User: The target is a GSKIP domain-containing protein from Cyanobacteriota.
Target sequence: MLEVTTIKQTALNYLLSDLEVFPDHHHLFEVVGATCFDNNECMVNISIVGLVGKYWNVFVDSNTGEVLPGCEFNTDGQDLNEPHQYSHLPDYLNQLLDRLTAEEVIRQIRRR
Starting nanobody (both chains numbered sequentially): EVQLVESGGGLVQAGGSLRLSCVASGISIRYNNMAWYRQPPGNERDWVATIFKSYIRYADSVKGRFTVSRDNAKNTLYLQMNSLEPEDTATYYCWDNRNEIWGQGTLVTVSS

Predicted starting complex, target first:
């Protein structure tokens, strides 16, 4: 099994690449949790500094370090905080968050 | 001064039920990856269940018998344990993955 620190970094690097985050903005993303399950799958929780209730789950094989399917963005923050624009984020990240939030809200409505 | 305090453990006959509680103070657990672990006598801690927002997952050994839930208003994590078996005998711990804090544990003893 890979160390949890390696698994966290693998997930973070994948997400930064997948979202095309500029290197100068990598510091805005933080790992906020990781759980390794009993089937060699680990879930890594990643958020942006200052966000409440918005996060990504990235899944990693704990033996191979392969990023698994099922990466998801989740937003439960609509219960307390309605995000519009975050002044500490560059415009492209605010636009990305707006799009992902809208898509996830639509998915949640359809499941209800 | 973050604290997690488990309660609800005790002696129960096989086939019985218990509900464990984990009350958090000094932090809000609403947005955190929270988990239950257990440590059987003379063994290491084993992962039991995880709850993170809408994501819920169980170890195979407890699936269908245990239910994890959260009451955000009471800042409390629960583990409902049904159909208890002697193999479930352990000290049960609450874990906050974001802050990396363990509770002190609550002992569950399942007798034949």
């Amino acid at each position: 099994m890979l160390e949890v620190t390696t698994i966290k970094q693998t997930a973070l690097n994948y997400l930064l690449s997948d979202l095309e985050v500029f290197p100068d903005h990598h510091h805005l993303f933080e790992v906020v949790g990781a759980t390794c399950f009993d089937n060699n799958e680990c879930m890594v929780n990643i958020s942006i500094v200052g966000l409440v209730g918005k996060y990504w789950n990235v899944f990693v094989d704990s033996n191979t370090g392969e990023v698994l399917p099922g990466c998801e963005f989740n937003t439960d923050g609509q219960d307390l905080n309605e995000p519009h624009q975050y002044s500490h984020l560059p415009d492209y990240l605010n636009q990305l968050l707006d799009r992902l939030t809208a898509e996830e809200v639509i998915r949640q409505i359809r499941r209800r | 001064e973050v604290q997690l305090v488990e309660s609800g453990g005790g002696l129960v006959q096989a086939g019985g039920s218990l509900r464990l509680s984990c009350v958090a103070s000094g932090i809000s657990i609403r947005y955190n990856n929270m988990a239950w672990y257990r440590q059987p006598p003379g063994n290491e801690r084993d992962w039991v269940a995880t709850i993170f927002k809408s994501y819920i997952r169980y170890a195979d050994s407890v699936k269908g018998r245990f239910t994890v839930s959260r009451d955000n208003a009471k800042n409390t994590l629960y583990l409902q344990m049904n159909s208890l078996e002697p193999e479930d005998t352990a000290t049960y711990y609450c874990w906050d993955n974001r802050n990396e804090i363990w509770g002190q544990g609550t002992l569950v003893t399942v007798s034949s």

Model: Nothing here is measured; all structures and effects on binding are model predictions.

User: What does p.Arg30Lys/p.Arg57Asn do to the nanobody?

Model: Predicted affinity is lower, so the start remains the working design. In CDR1, Arg30 only grazes target Asp76, but CDR2's Arg57 lies against target Phe37, hydrogen-bonds to Asn39 and pairs with Glu41. Losing that charge may matter, though the variant has no reliable pose to inspect.

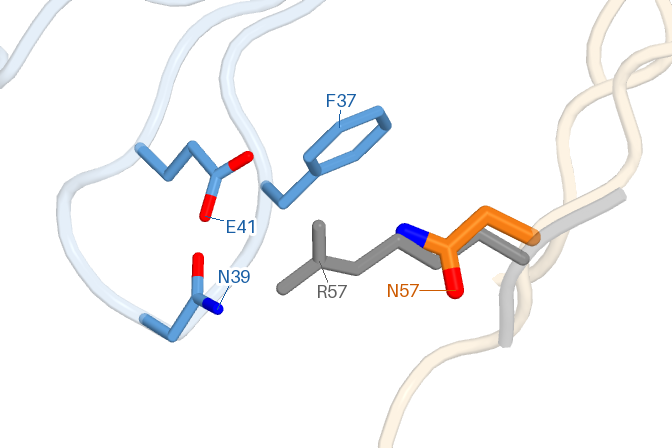
Mutation p.Arg57Asn near target Phe37, Asn39 and Glu41, with the old side chain gray, the new orange and target residues blue. In every panel, a dashed line is a polar contact in that particular model; some don't hold up in repeat predictions, and the text doesn't count them.

User: And p.Tyr31His/p.Tyr55Ile?

Model: This is predicted to strengthen binding and becomes the working design. His31 keeps tyrosine's contacts with target Val52 and Gly53 and adds a hydrogen bond to Asp76. In CDR2, the smaller Ile55 keeps target Met43 but gives up Phe37 and Phe59. The new bond may help, but neither mutation is isolated.

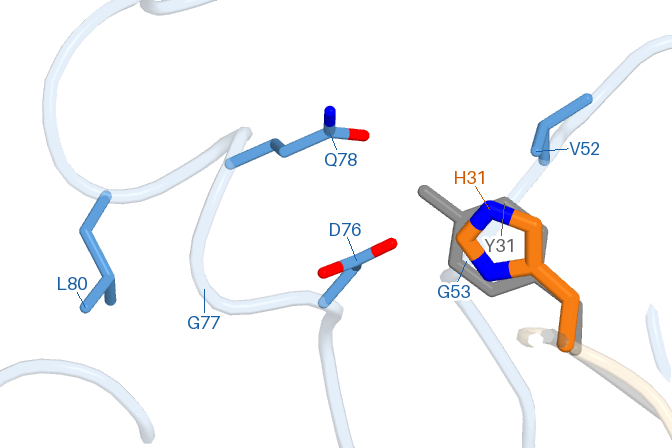
Mutation p.Tyr31His near target Val52, Gly53 and Asp76.

User: What about p.Arg57Glu/p.Arg98His?

Model: It is predicted to bind far more weakly and is dropped. Arg57 and CDR3's Arg98 form salt bridges with target Glu41 and Glu30, respectively. Glu57 would put an acid beside an acid, a plausible penalty, although the variant cannot be confidently placed.

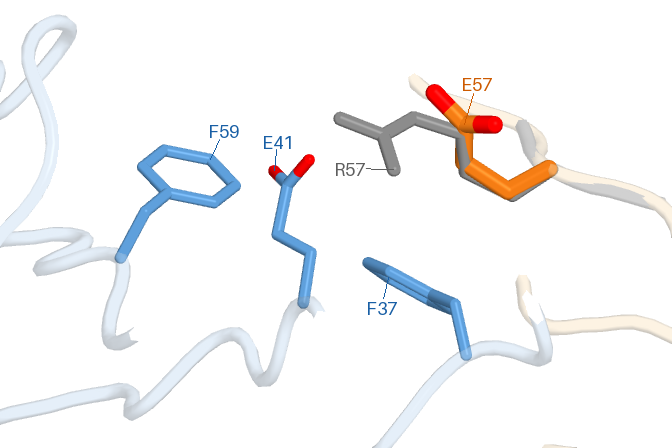
Mutation p.Arg57Glu, overlaid on the earlier pose, near target Phe37, Glu41 and Phe59.

User: How does p.Lys53Phe fare?

Model: Predicted affinity is higher, making this the working design. In CDR2, Lys53 touches target Tyr55 and pairs with Asp76; phenylalanine rests against both and adds Gly53. Burying a flat ring apparently outweighs the lost salt bridges to Asp76, from both lysine and the binder's Arg30.

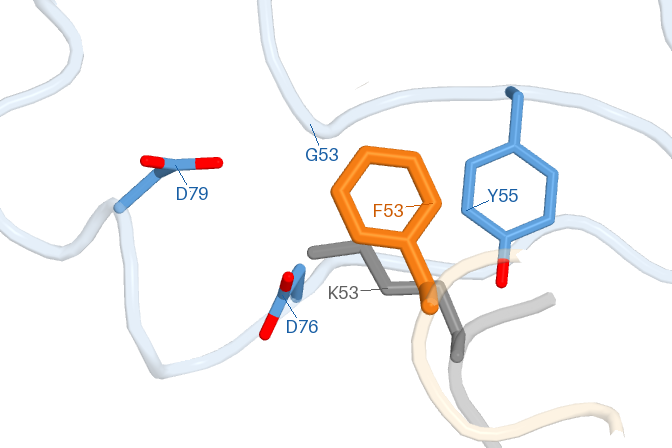
Mutation p.Lys53Phe near target Gly53, Tyr55 and Asp76.

User: What happens with p.Phe53Met/p.Asn97Ile?

Model: The pair is predicted to be strongly deleterious, so Phe53 and Asn97 stay. Flexible Met53 trades target Gly53 for Thr75. In CDR3, Ile97 still touches target Gly33 and Ala34 but loses asparagine's hydrogen bond to the Ala34 backbone. The salt bridges from binder Arg98 and Glu100 also disappear.

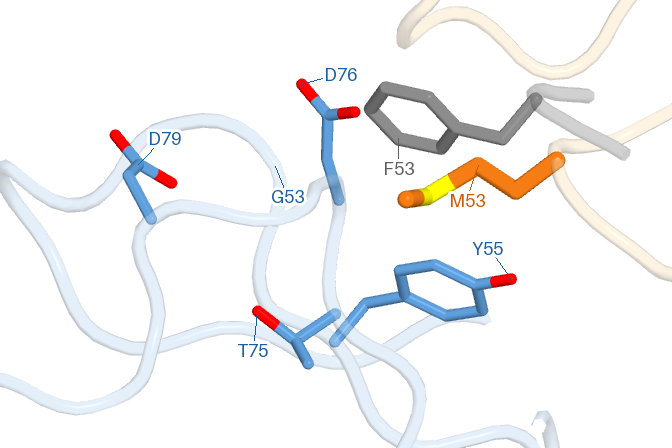
Mutation p.Phe53Met near target Gly53, Tyr55, Thr75 and Asp76.

User: And p.Phe53Leu/p.Asn97His?

Model: Predicted affinity is much lower, and both are discarded. Leu53 touches the same target residues as phenylalanine, and His97 keeps the bond to target Ala34, so the contacts do not explain the drop.

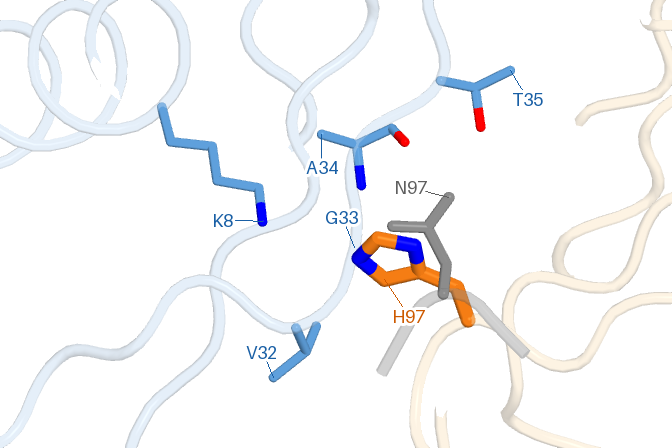
Mutation p.Asn97His near target Gly33, Ala34 and Thr35.

User: What does p.Arg57Asn do alone?

Model: It is predicted to weaken binding greatly, so arginine stays. Both side chains touch target Phe37, while binder Asn97 loses its packing against target Ala34. Arginine's reach and charge may suit nearby Glu41, though that salt bridge is absent from this model of the working design.

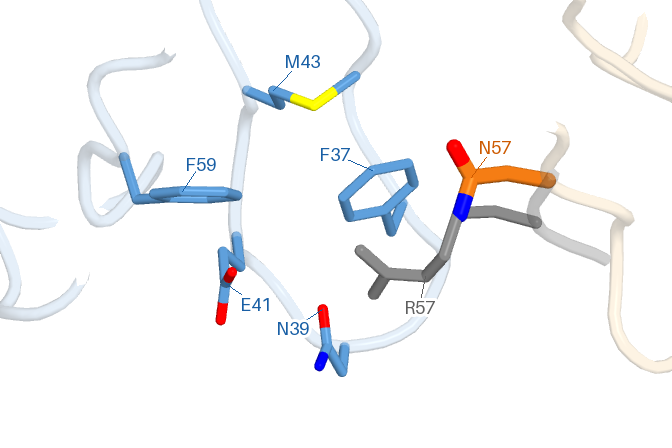
Mutation p.Arg57Asn near target Phe37, Asn39 and Glu41.

User: What about p.Phe52Thr/p.Arg57Tyr?

Model: This design is predicted to bind much more weakly and is set aside. CDR2's Phe52 covers target Asn45 and Tyr55, which small threonine probably cannot do, and Tyr57 removes the charge beside target Phe37. With no dependable pose, the cause stays uncertain.

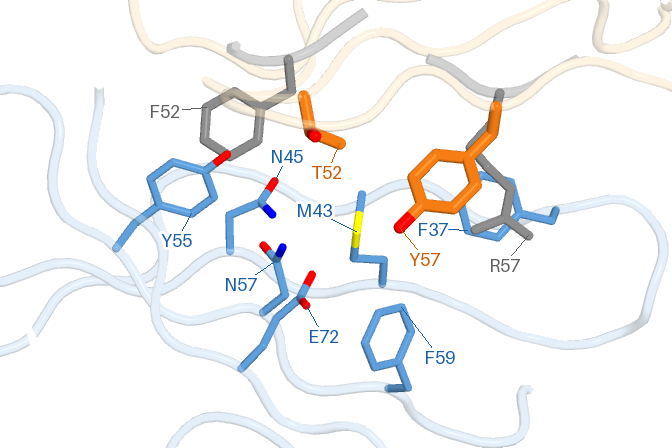
Mutations p.Phe52Thr/p.Arg57Tyr near target Phe37, Asn45 and Tyr55.

User: And p.Arg57Ala?

Model: Predicted affinity is far lower, so Arg57 remains. Alanine still touches target Phe37, and binder Asn97 again loses packing against target Ala34. Simply touching Phe37 seems insufficient without a long, positive side chain.

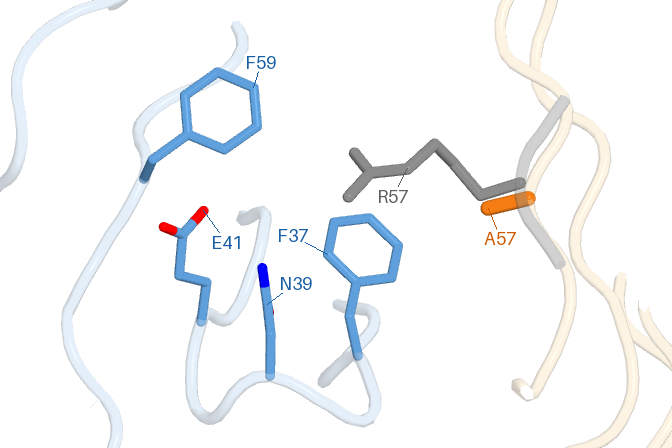
Mutation p.Arg57Ala near target Phe37 and Glu41.

User: How does p.Arg30Gly/p.Phe53Asp compare?

Model: It is predicted to be deleterious and is not kept. Gly30 gives up the salt bridge Arg30 now makes with target Asp79. Asp53 hydrogen-bonds to target Tyr55 but leaves Gly53 and Asp76. Both mutations make the binder more negative beside an acidic loop, which is probably unfavorable.

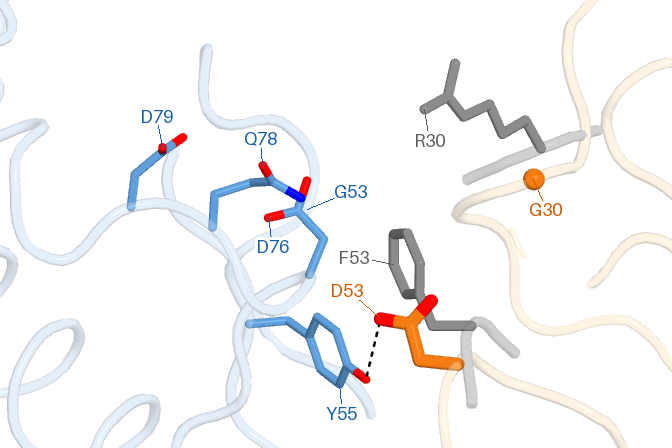
Mutations p.Arg30Gly/p.Phe53Asp near target Tyr55, Asp76 and Asp79.

User: What about p.Arg30Tyr?

Model: Binding is predicted to weaken, so Arg30 stays. Tyrosine finds no lasting contact to replace the salt bridge with target Asp79. New hydrogen bonds from binder His31 and Asn97 apparently do not compensate.

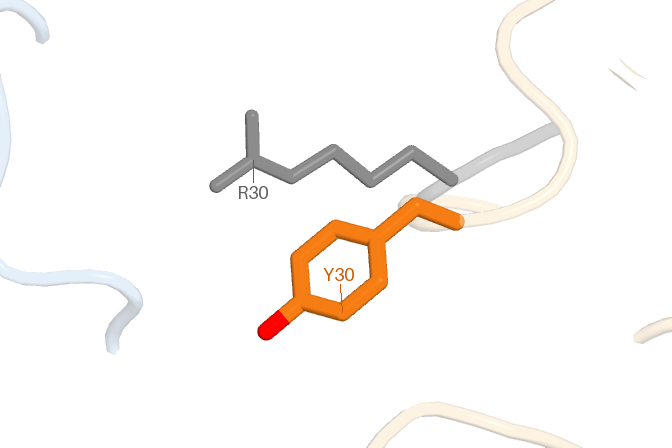
Mutation p.Arg30Tyr, with the old binder overlaid on the new pose and no target residue close enough to draw.

User: What follows from p.Ile55Tyr/p.Asn97Trp?

Model: Predicted affinity is much lower, leaving the working design unchanged. Binder Tyr55 regains target Phe37, while Trp97 keeps the bond to target Ala34 and adds one to Thr35. These richer contacts do not account for the loss.

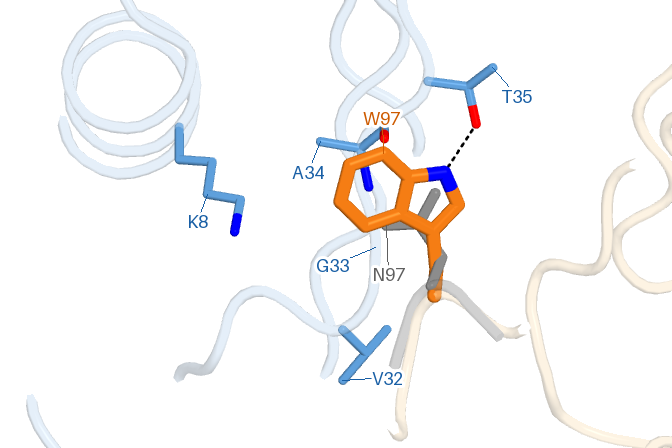
Mutation p.Asn97Trp near target Gly33, Ala34 and Thr35.

User: And p.Asn33Leu?

Model: It is predicted to be highly deleterious and is rejected. CDR1's Asn33 hydrogen-bonds to Thr35 and Asn45 on the target's strands. Leucine is similar in size but nonpolar, so it probably leaves those partners unsatisfied; no trustworthy pose emerges.

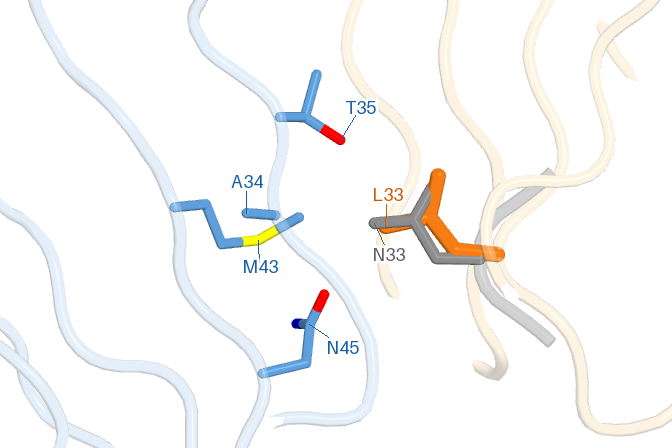
Mutation p.Asn33Leu near target Thr35 and Asn45.

User: What does p.Phe52Trp/p.Glu100Gln do?

Model: The pair is predicted to weaken binding sharply and is dropped. Tryptophan may crowd Phe52's place against target Asn45 and Tyr55, while glutamine removes the CDR3 charge that pairs with target Lys8. The pose is too uncertain to distinguish these explanations.

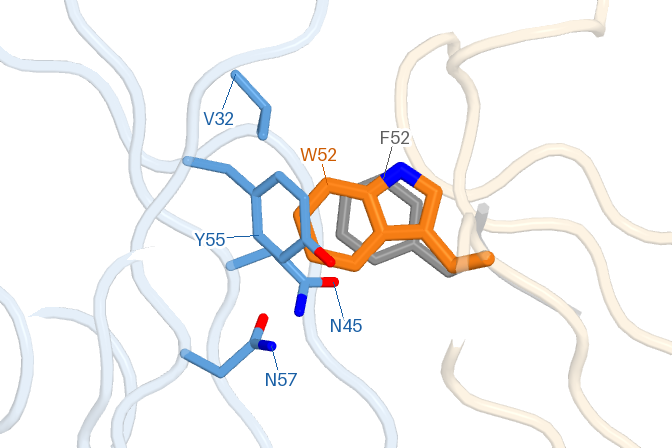
Mutation p.Phe52Trp near target Asn45 and Tyr55.

User: How about p.Phe53Arg?

Model: It is predicted to bind far more weakly, so Phe53 stays. Arginine still touches target Tyr55 and Asp76, reaches Asn74, and hydrogen-bonds to the Gly53 and Thr75 backbones. As with lysine, a flexible, charged chain seems to suit this site less than an aromatic ring.

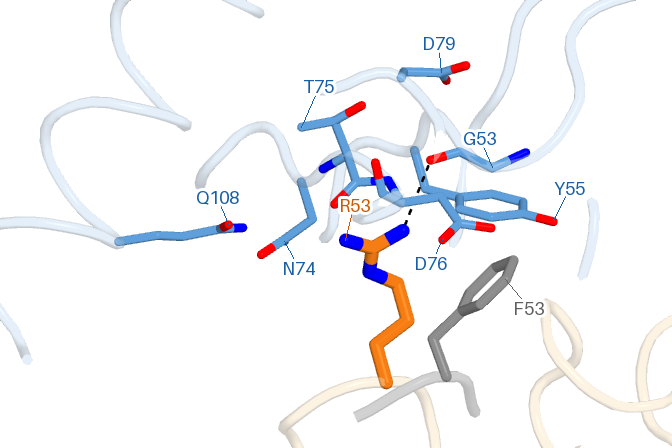
Mutation p.Phe53Arg near target Gly53, Tyr55, Thr75 and Asp76.

User: And p.Ile55Leu/p.Glu100Pro?

Model: Predicted affinity is far lower, and neither is carried forward. Leu55 keeps target Met43, but Pro100 loses the salt bridge to target Lys8, and the nanobody shifts position. Proline may distort CDR3, though leucine could also contribute.

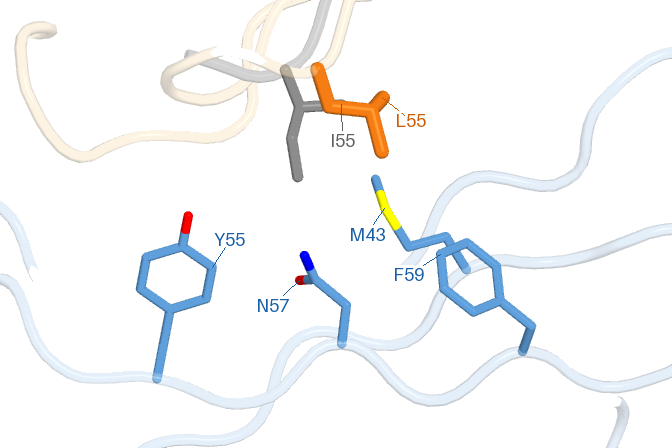
Mutation p.Ile55Leu near target Met43, Asn57 and Phe59.

User: What about p.Asn97Asp/p.Arg98Lys?

Model: This is predicted to be strongly deleterious, so the working design stands. Asp97 keeps the backbone bond to target Ala34 and gains a salt bridge with Lys8. Lys98, however, only brushes target Glu30 and Val32, losing arginine's salt bridge and packing, which may outweigh that gain.

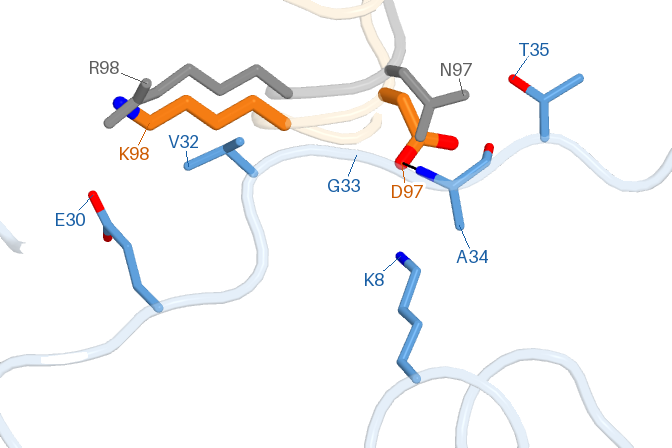
Mutations p.Asn97Asp/p.Arg98Lys near target Lys8, Glu30, Val32 and Ala34.

User: What does p.Ser54Arg/p.Arg98Phe do?

Model: It is predicted to bind more tightly and becomes the working design. Phe98 gives up target Glu30 but spreads across Val32, Gly33, Asn45 and Tyr55. In CDR2, Ser54 has no stable contact, whereas Arg54 touches target Arg111 despite their like charges. The ring's broader packing is the likelier benefit, but the mutations are not separated.

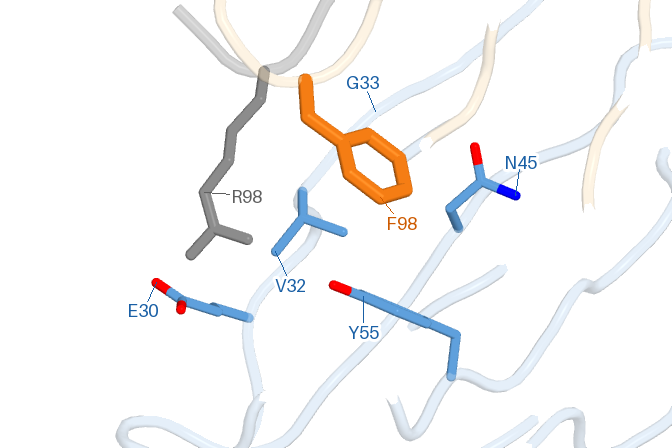
Mutation p.Arg98Phe near target Val32, Gly33, Asn45 and Tyr55.

User: Which design is best overall?

Model: That last one, p.Tyr31His/p.Lys53Phe/p.Ser54Arg/p.Tyr55Ile/p.Arg98Phe, has a confidently modelled interface and much higher predicted affinity than the start.
Final sequence: EVQLVESGGGLVQAGGSLRLSCVASGISIRHNNMAWYRQPPGNERDWVATIFFRIIRYADSVKGRFTVSRDNAKNTLYLQMNSLEPEDTATYYCWDNFNEIWGQGTLVTVSS

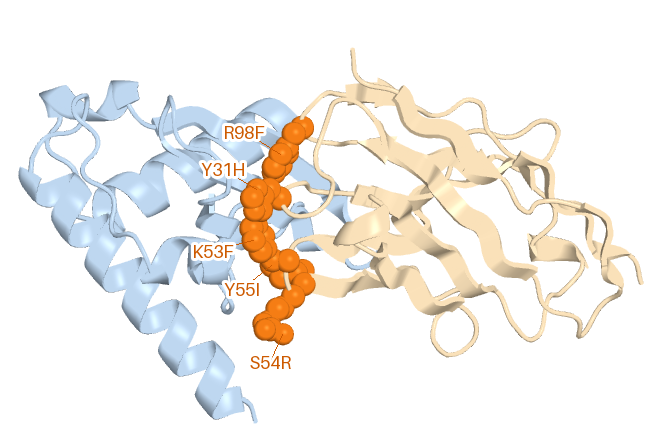
The final complex, with the target pale blue, the binder pale orange and side chains that differ from the start as orange spheres.

User: What does this target want from a binder?

Model: The predictions favor aromatic rings around target Tyr55, supplied by binder Phe52, Phe53 and Phe98, with Ile55 against target Met43 and Phe59 and framework Trp47 against target Phe37. They also favor compact hydrogen-bonding side chains: binder Asn33 for target Thr35 and Asn45, Asn97 for the Ala34 backbone, and His31 for Asp76. Target acids are met by binder arginines, Arg57 at Glu41 and Arg30 at Asp76 or Asp79.

Single mutations argue against shortening and neutralizing binder Arg57, making Asn33 hydrophobic, putting tyrosine at 30 or placing a positive charge at 53. Replacing binder Phe52, Asn97 or Glu100 also looks unfavorable, though that evidence, like the support for His31, Arg54, Ile55 and Phe98, comes only from paired mutations. Extra contacts alone do not ensure higher predicted affinity.